Our target is a bacterial protein with an antitoxin Xre/MbcA/ParS-like toxin-binding domain: MTALDLYAQPAALPASDAARIGRLLGLKEDKALDDVTLADQVSRGLNPTSAAALGQVIGMPSVLGKLIPEATLRRARTSRKPLSREMSERLYEVSRVVDAVSRTYHGDTAAIVRFLNRPHQLLGGRTPLAMAQSSSAGADAVINLVRRADAGFAV

Our starting design is a 91-residue minibinder: MSKKEKVKKIAKEILKEVKKVKKDSLPEFFKWVREKIRKNKKNFTPEEYNELIRILKSLVFHFKLYDDPEDIEYYLKKFKKNVKKFLKKIQ

Backbone model:
Amino acid sequence: MTALDLYAQPAALPASDAARIGRLLGLKEDKALDDVTLADQVSRGLNPTSAAALGQVIGMPSVLGKLIPEATLRRARTSRKPLSREMSERLYEVSRVVDAVSRTYHGDTAAIVRFLNRPHQLLGGRTPLAMAQSSSAGADAVINLVRRADAGFAV
Amino acid sequence: MSKKEKVKKIAKEILKEVKKVKKDSLPEFFKWVREKIRKNKKNFTPEEYNELIRILKSLVFHFKLYDDPEDIEYYLKKFKKNVKKFLKKIQ
């Protein structure tokens, strides 16, 4: 079972963005997680287990060598030290995009991975994964694309 | 007819109609399925209703996002597979 299983069960899905993103990043369930505490954890550096948690969701090939160098992750795990702020922010921004698209694809891993790795004309020919890891503005662009495509179903 | 029998009939009708779908008729198909499910909401359990809506929404989202004819057969095949799984689950 992965964090994506929660997206297949909309009645159980937390309404809070922070709670959902925390689940994607493998953050502890025994703490109340809101926007401020999540931002604090990202600023201080995420535990290396967050990279593994996201890798279970989107596949380790999407994480290793793209979001975090493999040797860097290995050293952080061995030393039990937090990831850098920069790498933690990349994981966070990608998890924001994964949350947005997972709510629409209802946890369908194959569809989510296909989306993340497929170039899109409205992203200047870049992939959503490349956009999300480049900056928060890049992640916002992808999230806005997803939201616009999701619009109009409820009429 | 029982509620479960009505749900099975709706799923079978969806499977019959999806075989006729082309890119140009896709919006009409989406609207038809959505209205079919919504008009019959009381016959579904909440779980059945949400699952059929989820299956439809994933198809609609993909075509709104990409509008790519090369993907149409892949996602229609996936939609058919998911509706067949739904039908099998309630039998």

The site on the target includes helical residues such as Thr104, Tyr105, Arg114, Phe115, Leu145 and Ala149, a loop from Arg118 to His120, and the tail from Ala151 to Val155. Substitutions are always in the binder, and each step is compared with the baseline, the best design so far. Nothing here is measured in a lab: every structure and outcome is computed by a prediction model.

With F61H/K64P/D68E, the binder's predicted hold on the target loosens. Neither the start nor this variant can be placed reliably on the target, so contacts offer no explanation, although proline at 64 could disturb helix 3. The start remains the baseline.

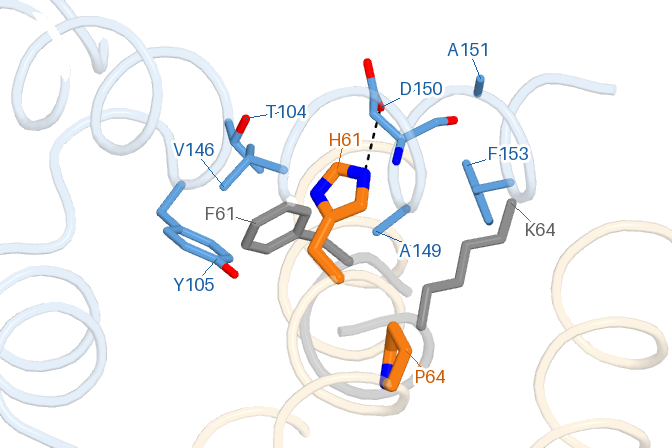
F61H/K64P near the target's Tyr105, Ala149 and Phe153, with old side chains in gray, new ones in orange and target residues in blue. Only one of the repeated predictions is pictured each time, with dashes for its possible hydrogen bonds; the text goes by what most predictions agree on, which may be fewer bonds.

By the model's reckoning, the R34Y/L65V variant is a weaker binder than the baseline. These substitutions sit in helices 2 and 3, and with the binding position still uncertain, we cannot trace the loss to either.

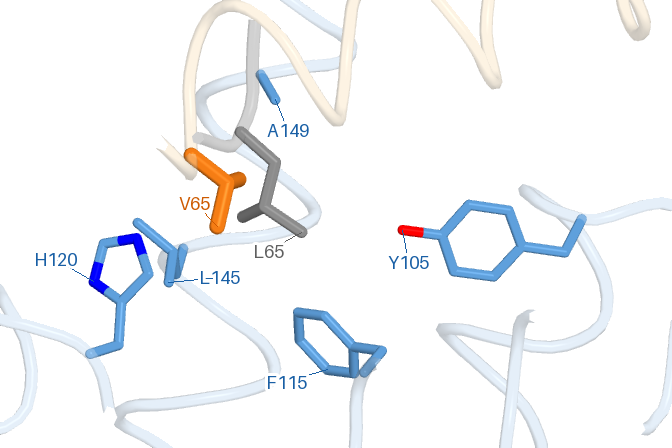
L65V beside the target's Phe115, Leu145 and Ala149.

The prediction for S58L places it above the baseline. A definite binding arrangement now appears, with Leu58, in helix 3, resting against the target's Thr104 and Tyr105. Replacing a small hydroxyl with a nonpolar side chain probably suits the face of that tyrosine ring. We carry S58L forward.

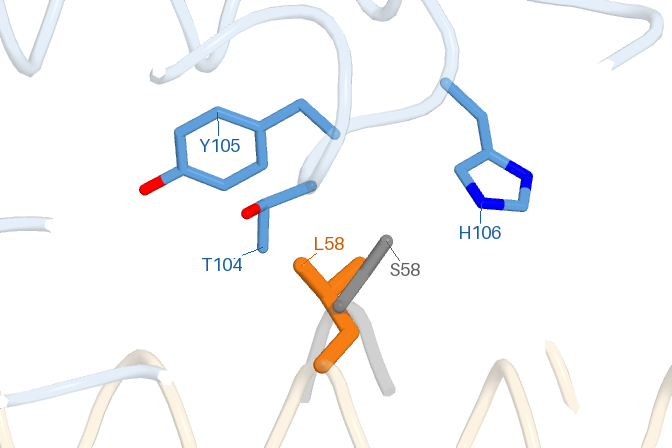
S58L beside the target's Thr104, Tyr105 and His106.

Next the binder is modified through L65R/E70T/Y74I, and its predicted affinity falls sharply. In the baseline, Leu65 nestles against the target's Phe115, Leu145 and Ala149, while in helix 4, Glu70 pairs with the target's Arg118 and Tyr74 lies against Arg114. The variant has no dependable placement. Putting a charge into the nonpolar patch around Leu65 is a plausible cause, but three things change at once.

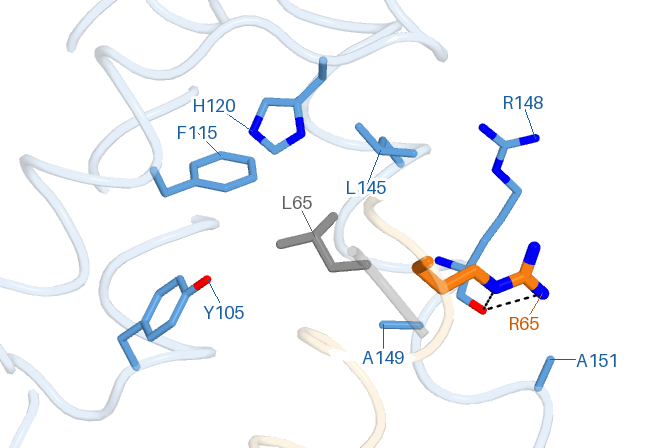
L65R among the target's Phe115, His120, Leu145 and Ala149.

Introducing F61Y/K78E greatly lowers the expected affinity, and again the model cannot settle the binder on the target. Phe61, in helix 3, normally fits among the target's Thr104, Tyr105, Val146, Ala149 and Asp150, where an added hydroxyl may be hard to accommodate. Lys78, in helix 4, forms a salt bridge with the target's Asp108, which glutamate would tend to repel. Either could explain the loss.

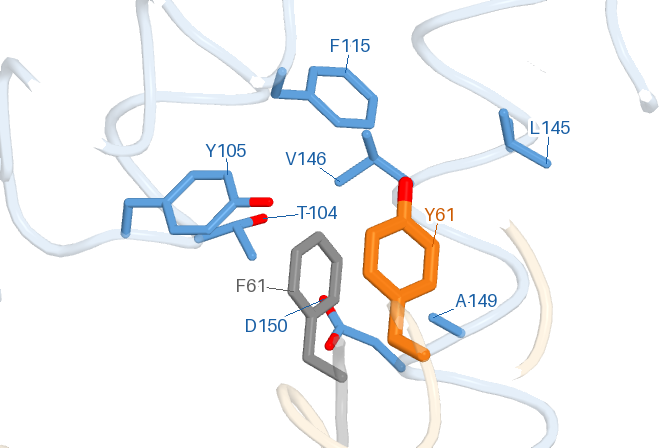
F61Y among the target's Thr104, Tyr105, Val146 and Ala149.

The K57E/D71E variant is predicted to lose affinity. In the baseline, Lys57 leans on the target's Phe153, and Asp71 bridges to both Arg114 and Arg118. Glutamate at 71 keeps the charge but reaches farther, which might spoil that double pairing. With the variant's position unresolved, we cannot separate this from the charge reversal at 57.

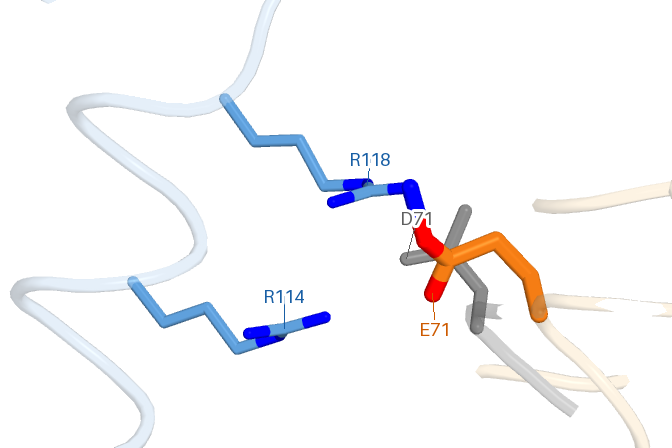
D71E beside the target's Arg114 and Arg118.

With L65G/Y66M, the modelled grip weakens, and no clear arrangement emerges. Glycine removes the side chain that fills the target's nonpolar patch by Phe115. Methionine replaces Tyr66, in the loop after helix 3, which touches the target's Arg118 and His120 and hydrogen-bonds to the Arg118 backbone. Both changes may cost packing, and we keep neither.

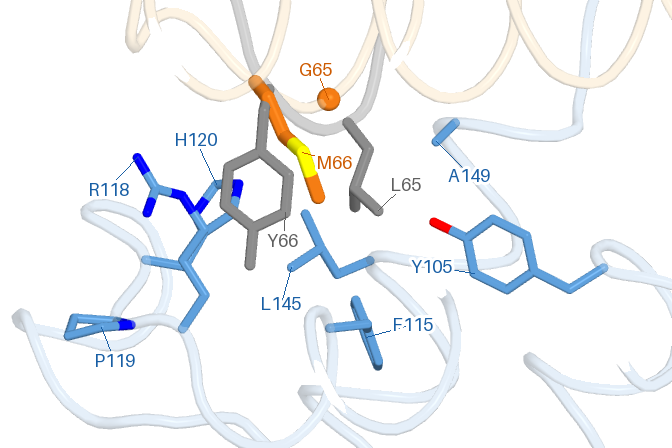
L65G/Y66M, laid onto the earlier design's pose, near the target's Phe115, Arg118, His120 and Leu145.

The model rates K64R/Y74D a stronger binder than the baseline. Lys64 touches the target's Ala149 and hydrogen-bonds to the backbone of Ala151; Arg64 bonds instead to the backbone of Arg148 and touches both Ala149 and Gly152. The binder's Val60 also reaches Gly152. Asp74 gives up the tyrosine's contact with Arg114 and finds no lasting partner. Arginine's broad hydrogen-bonding head may suit this stretch of backbone, though the pair shares the credit. Both join the baseline.

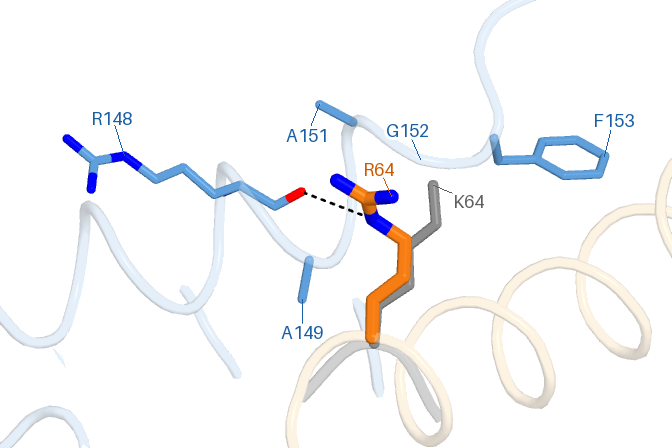
K64R beside the target's Arg148, Ala149, Ala151 and Gly152.

The calculation puts Y66E/K78G far below the baseline, with no trustworthy placement. Glutamate removes the ring that lies against the target's Arg118 and His120. Glycine removes a lysine that now sits near the like-charged Arg114, which might seem helpful, but glycine also tends to destabilize helices. We cannot divide the loss between them.

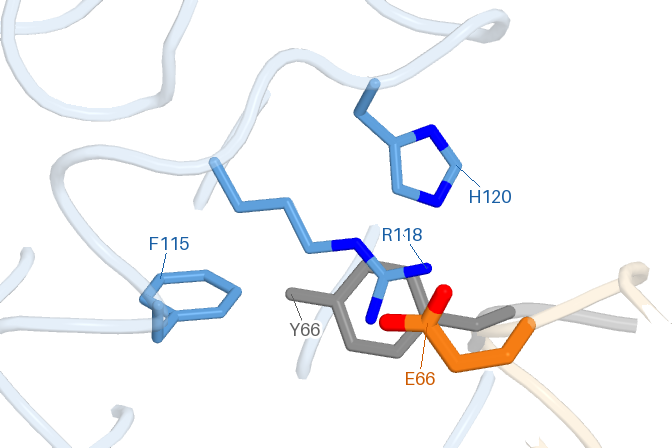
Y66E, laid onto the earlier design's pose, near the target's Phe115, Arg118 and His120.

When the binder takes on I53W/R54Y/F61A, its computed affinity drops steeply and its position becomes uncertain. All three lie in helix 3. Ile53 touches the target's Phe153, and tryptophan may be too bulky there. Arg54 hydrogen-bonds to the target's His106, and alanine at 61 would leave the phenylalanine's pocket largely empty. Any of these could contribute.

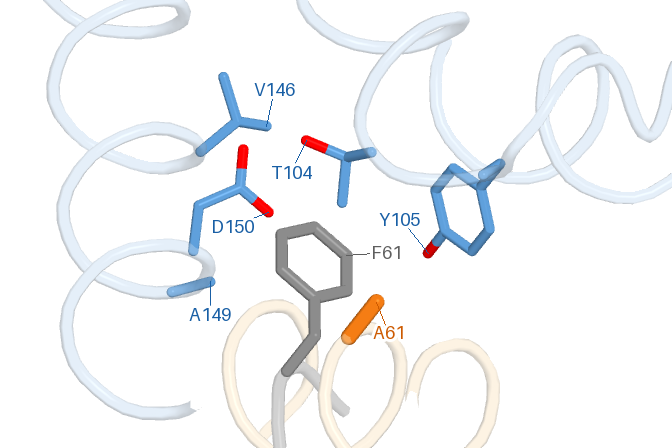
F61A among the target's Thr104, Tyr105, Val146 and Ala149.

Introducing L56M/L65F keeps the predicted affinity about where it is. Met56 meets the target's Phe153 just as leucine does. Phe65 covers the same Phe115, His120, Leu145 and Ala149, though the backbone hydrogen bond to His120 goes. Elsewhere, helix 2 gains contacts with the target's tail while helix 3 loses a few. Both positions seem to tolerate another sizeable nonpolar residue, and the baseline stays.

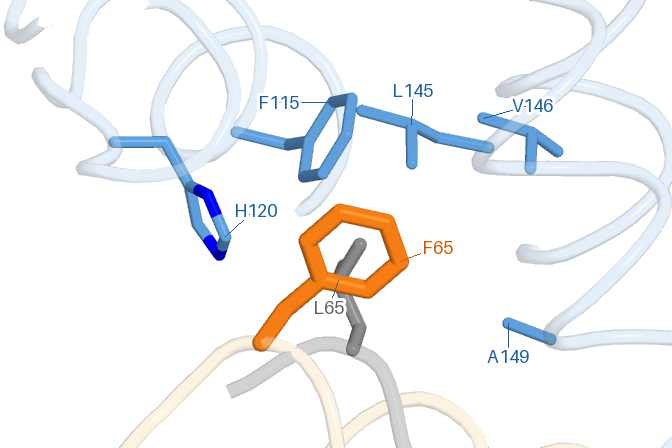
L65F among the target's Phe115, His120, Leu145 and Ala149.

The I53A/K78R variant is expected to gain affinity. Where Ile53 touches the target's Phe153, Ala53 touches Val155. The binder's Phe30 now meets Phe153, Lys57 shifts to Val155, and Tyr49 hydrogen-bonds to the Val155 backbone, while contacts with Gly152 disappear. The smaller side chain may let the tail settle between helices 2 and 3. Arg78 sits near the target's Arg114 and Arg118, like charges that do not explain a gain. We carry both forward.

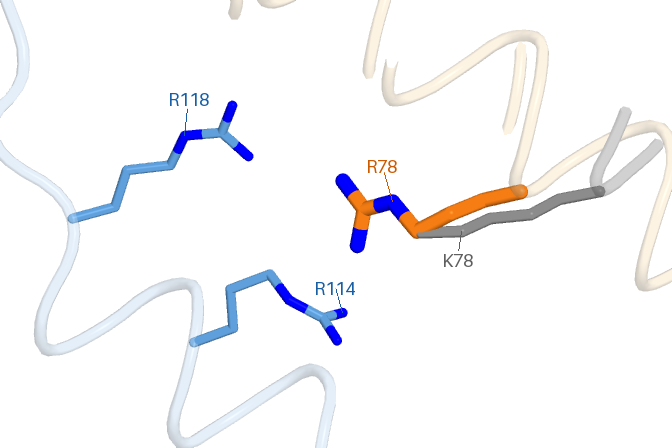
K78R near the target's Arg114 and Arg118.

With Y66N, the predicted hold slackens greatly. Tyr66 lies against the target's Arg118 and His120, whereas Asn66 makes no persistent contact. A salt bridge that the binder's Asp74 makes with Arg118 in the current baseline is lost too. This single substitution shows that position 66 matters, probably because a large ring can cover those flat side chains and a short amide cannot.

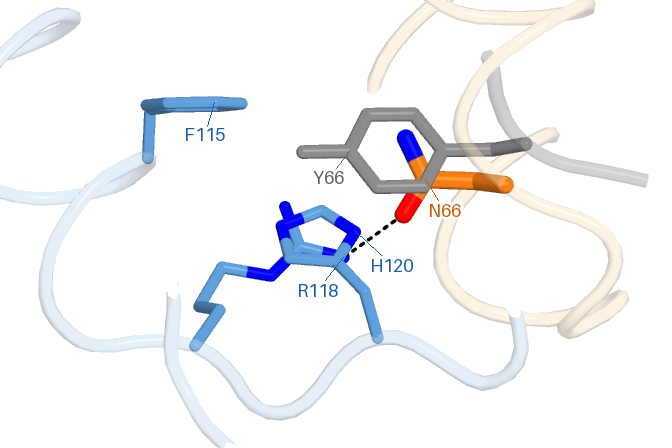
Y66N near the target's Phe115, Arg118 and His120.

As modelled, V60F binds more weakly than the baseline. Val60, in helix 3, touches the target's Phe153, and Phe60 adds Gly152. But the binder's Phe30 and Arg34 lose Phe153, and Lys57 moves from Val155 back to Phe153. The larger ring appears to draw the tail away from helix 2, so we keep valine.

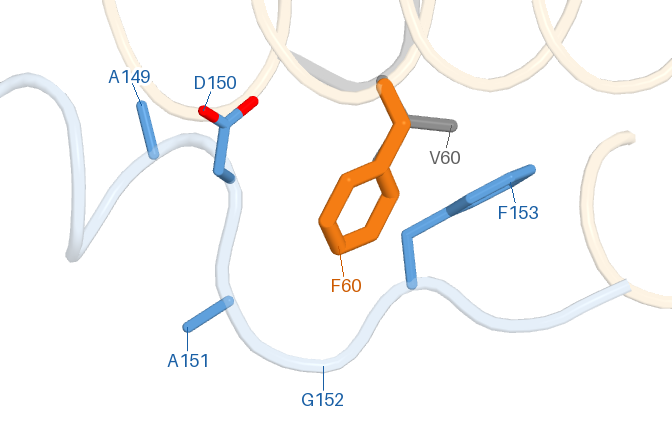
V60F beside the target's Gly152 and Phe153.

The prediction for E51D/L58A/D74F lands far above the baseline. Position 51 has no stable contact before or after, and Ala58 still touches the target's Tyr105, so leucine's bulk seems unnecessary. Phe74 trades the salt bridge with Arg118 for packing against the target's Ala110 and Arg114. The binder's Arg54 now reaches the target's Pro10 and the Ala8 backbone, and Phe61 adds Phe115. A smaller residue at 58 and a ring at 74 may together allow closer seating, but neither is isolated. All three enter the baseline.

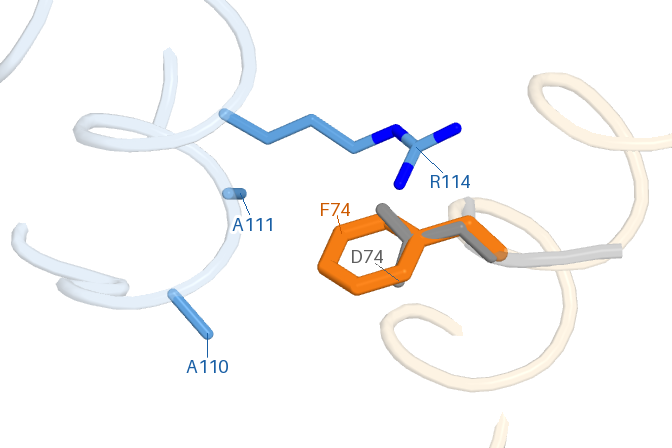
D74F beside the target's Ala110, Ala111 and Arg114, with the old binder laid onto the new pose.

Modified through F63Y, the binder's computed affinity falls. This helix 3 position makes no sustained contact with the target as either residue, so the interface does not explain the result. We keep phenylalanine.

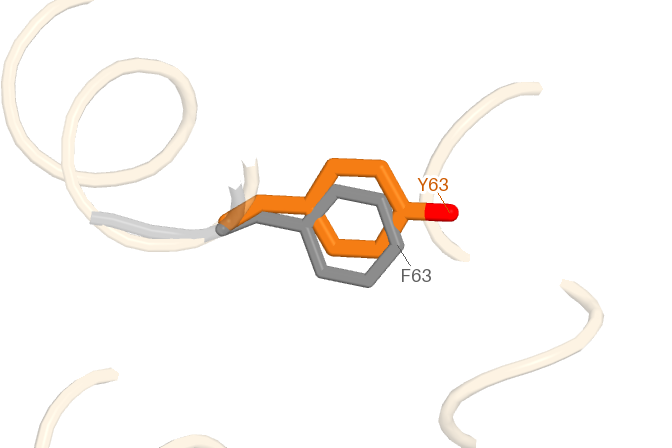
F63Y, with no target residue close enough to be drawn.

Introducing R64K/Y66E lowers the predicted affinity substantially. Arg64 hydrogen-bonds to the target's backbone at Ala149 and Ala151, and Lys64 still does so at Ala149 and Gly152. Glu66, however, only grazes Pro119 and His120, giving up tyrosine's packing against Phe115 and Arg118 and its bond to the Arg118 backbone. The binder's Arg54, Phe61 and Leu65 also each lose a contact. Given Y66N, the missing ring is the likelier cause, though lysine may contribute.

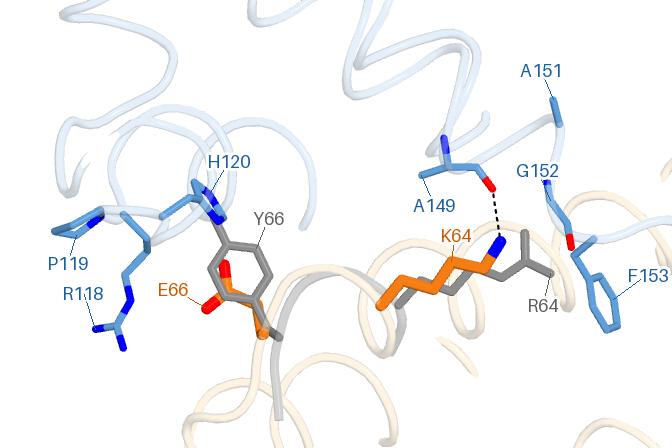
R64K/Y66E near the target's Arg118, Pro119, His120, Ala149 and Gly152.

The best design overall is therefore the baseline set by E51D/L58A/D74F. It carries E51D/I53A/S58A/K64R/Y74F/K78R relative to the start, has a confidently modelled interface, and is predicted to bind far better.

Its sequence is: MSKKEKVKKIAKEILKEVKKVKKDSLPEFFKWVREKIRKNKKNFTPEEYNDLARILKALVFHFRLYDDPEDIEFYLKRFKKNVKKFLKKIQ

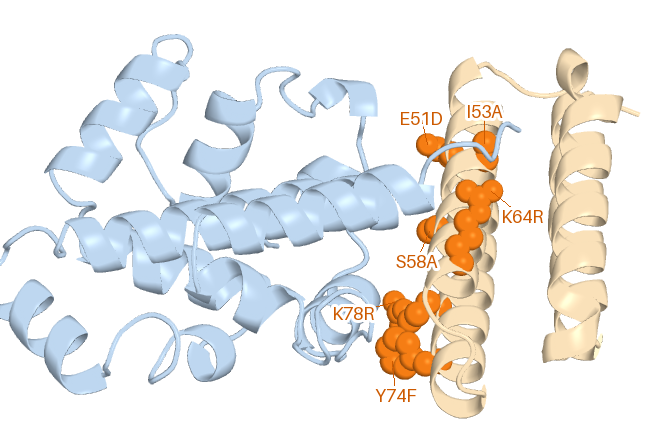
The final complex, with the target in pale blue, the binder in pale orange and side chains that differ from the start as orange spheres.

So what does this target want? The predictions favor a nonpolar core on the binder's helix 3: phenylalanine at 61, leucine or phenylalanine at 65, and alanine or leucine at 58, against the target's Tyr105. Beside it, they favor tyrosine at 66, covering the target's Arg118 and His120, and arginine at 64, bonding to exposed backbone. For the target's Phe153 and Val155, they favor leaving room, with alanine at 53 and valine at 60. On helix 4, the preferred design offers Asp71 to the target's Arg114 and Arg118, Phe74 to Ala110 and Arg114, and Arg78 to Asp108.

The clearest things to avoid, by these predictions, are losing the ring at 66, adding bulk at 60 and putting tyrosine at 63. Replacing Phe61, making 65 small or charged, and making 78 acidic also fare poorly, though only ever alongside other substitutions.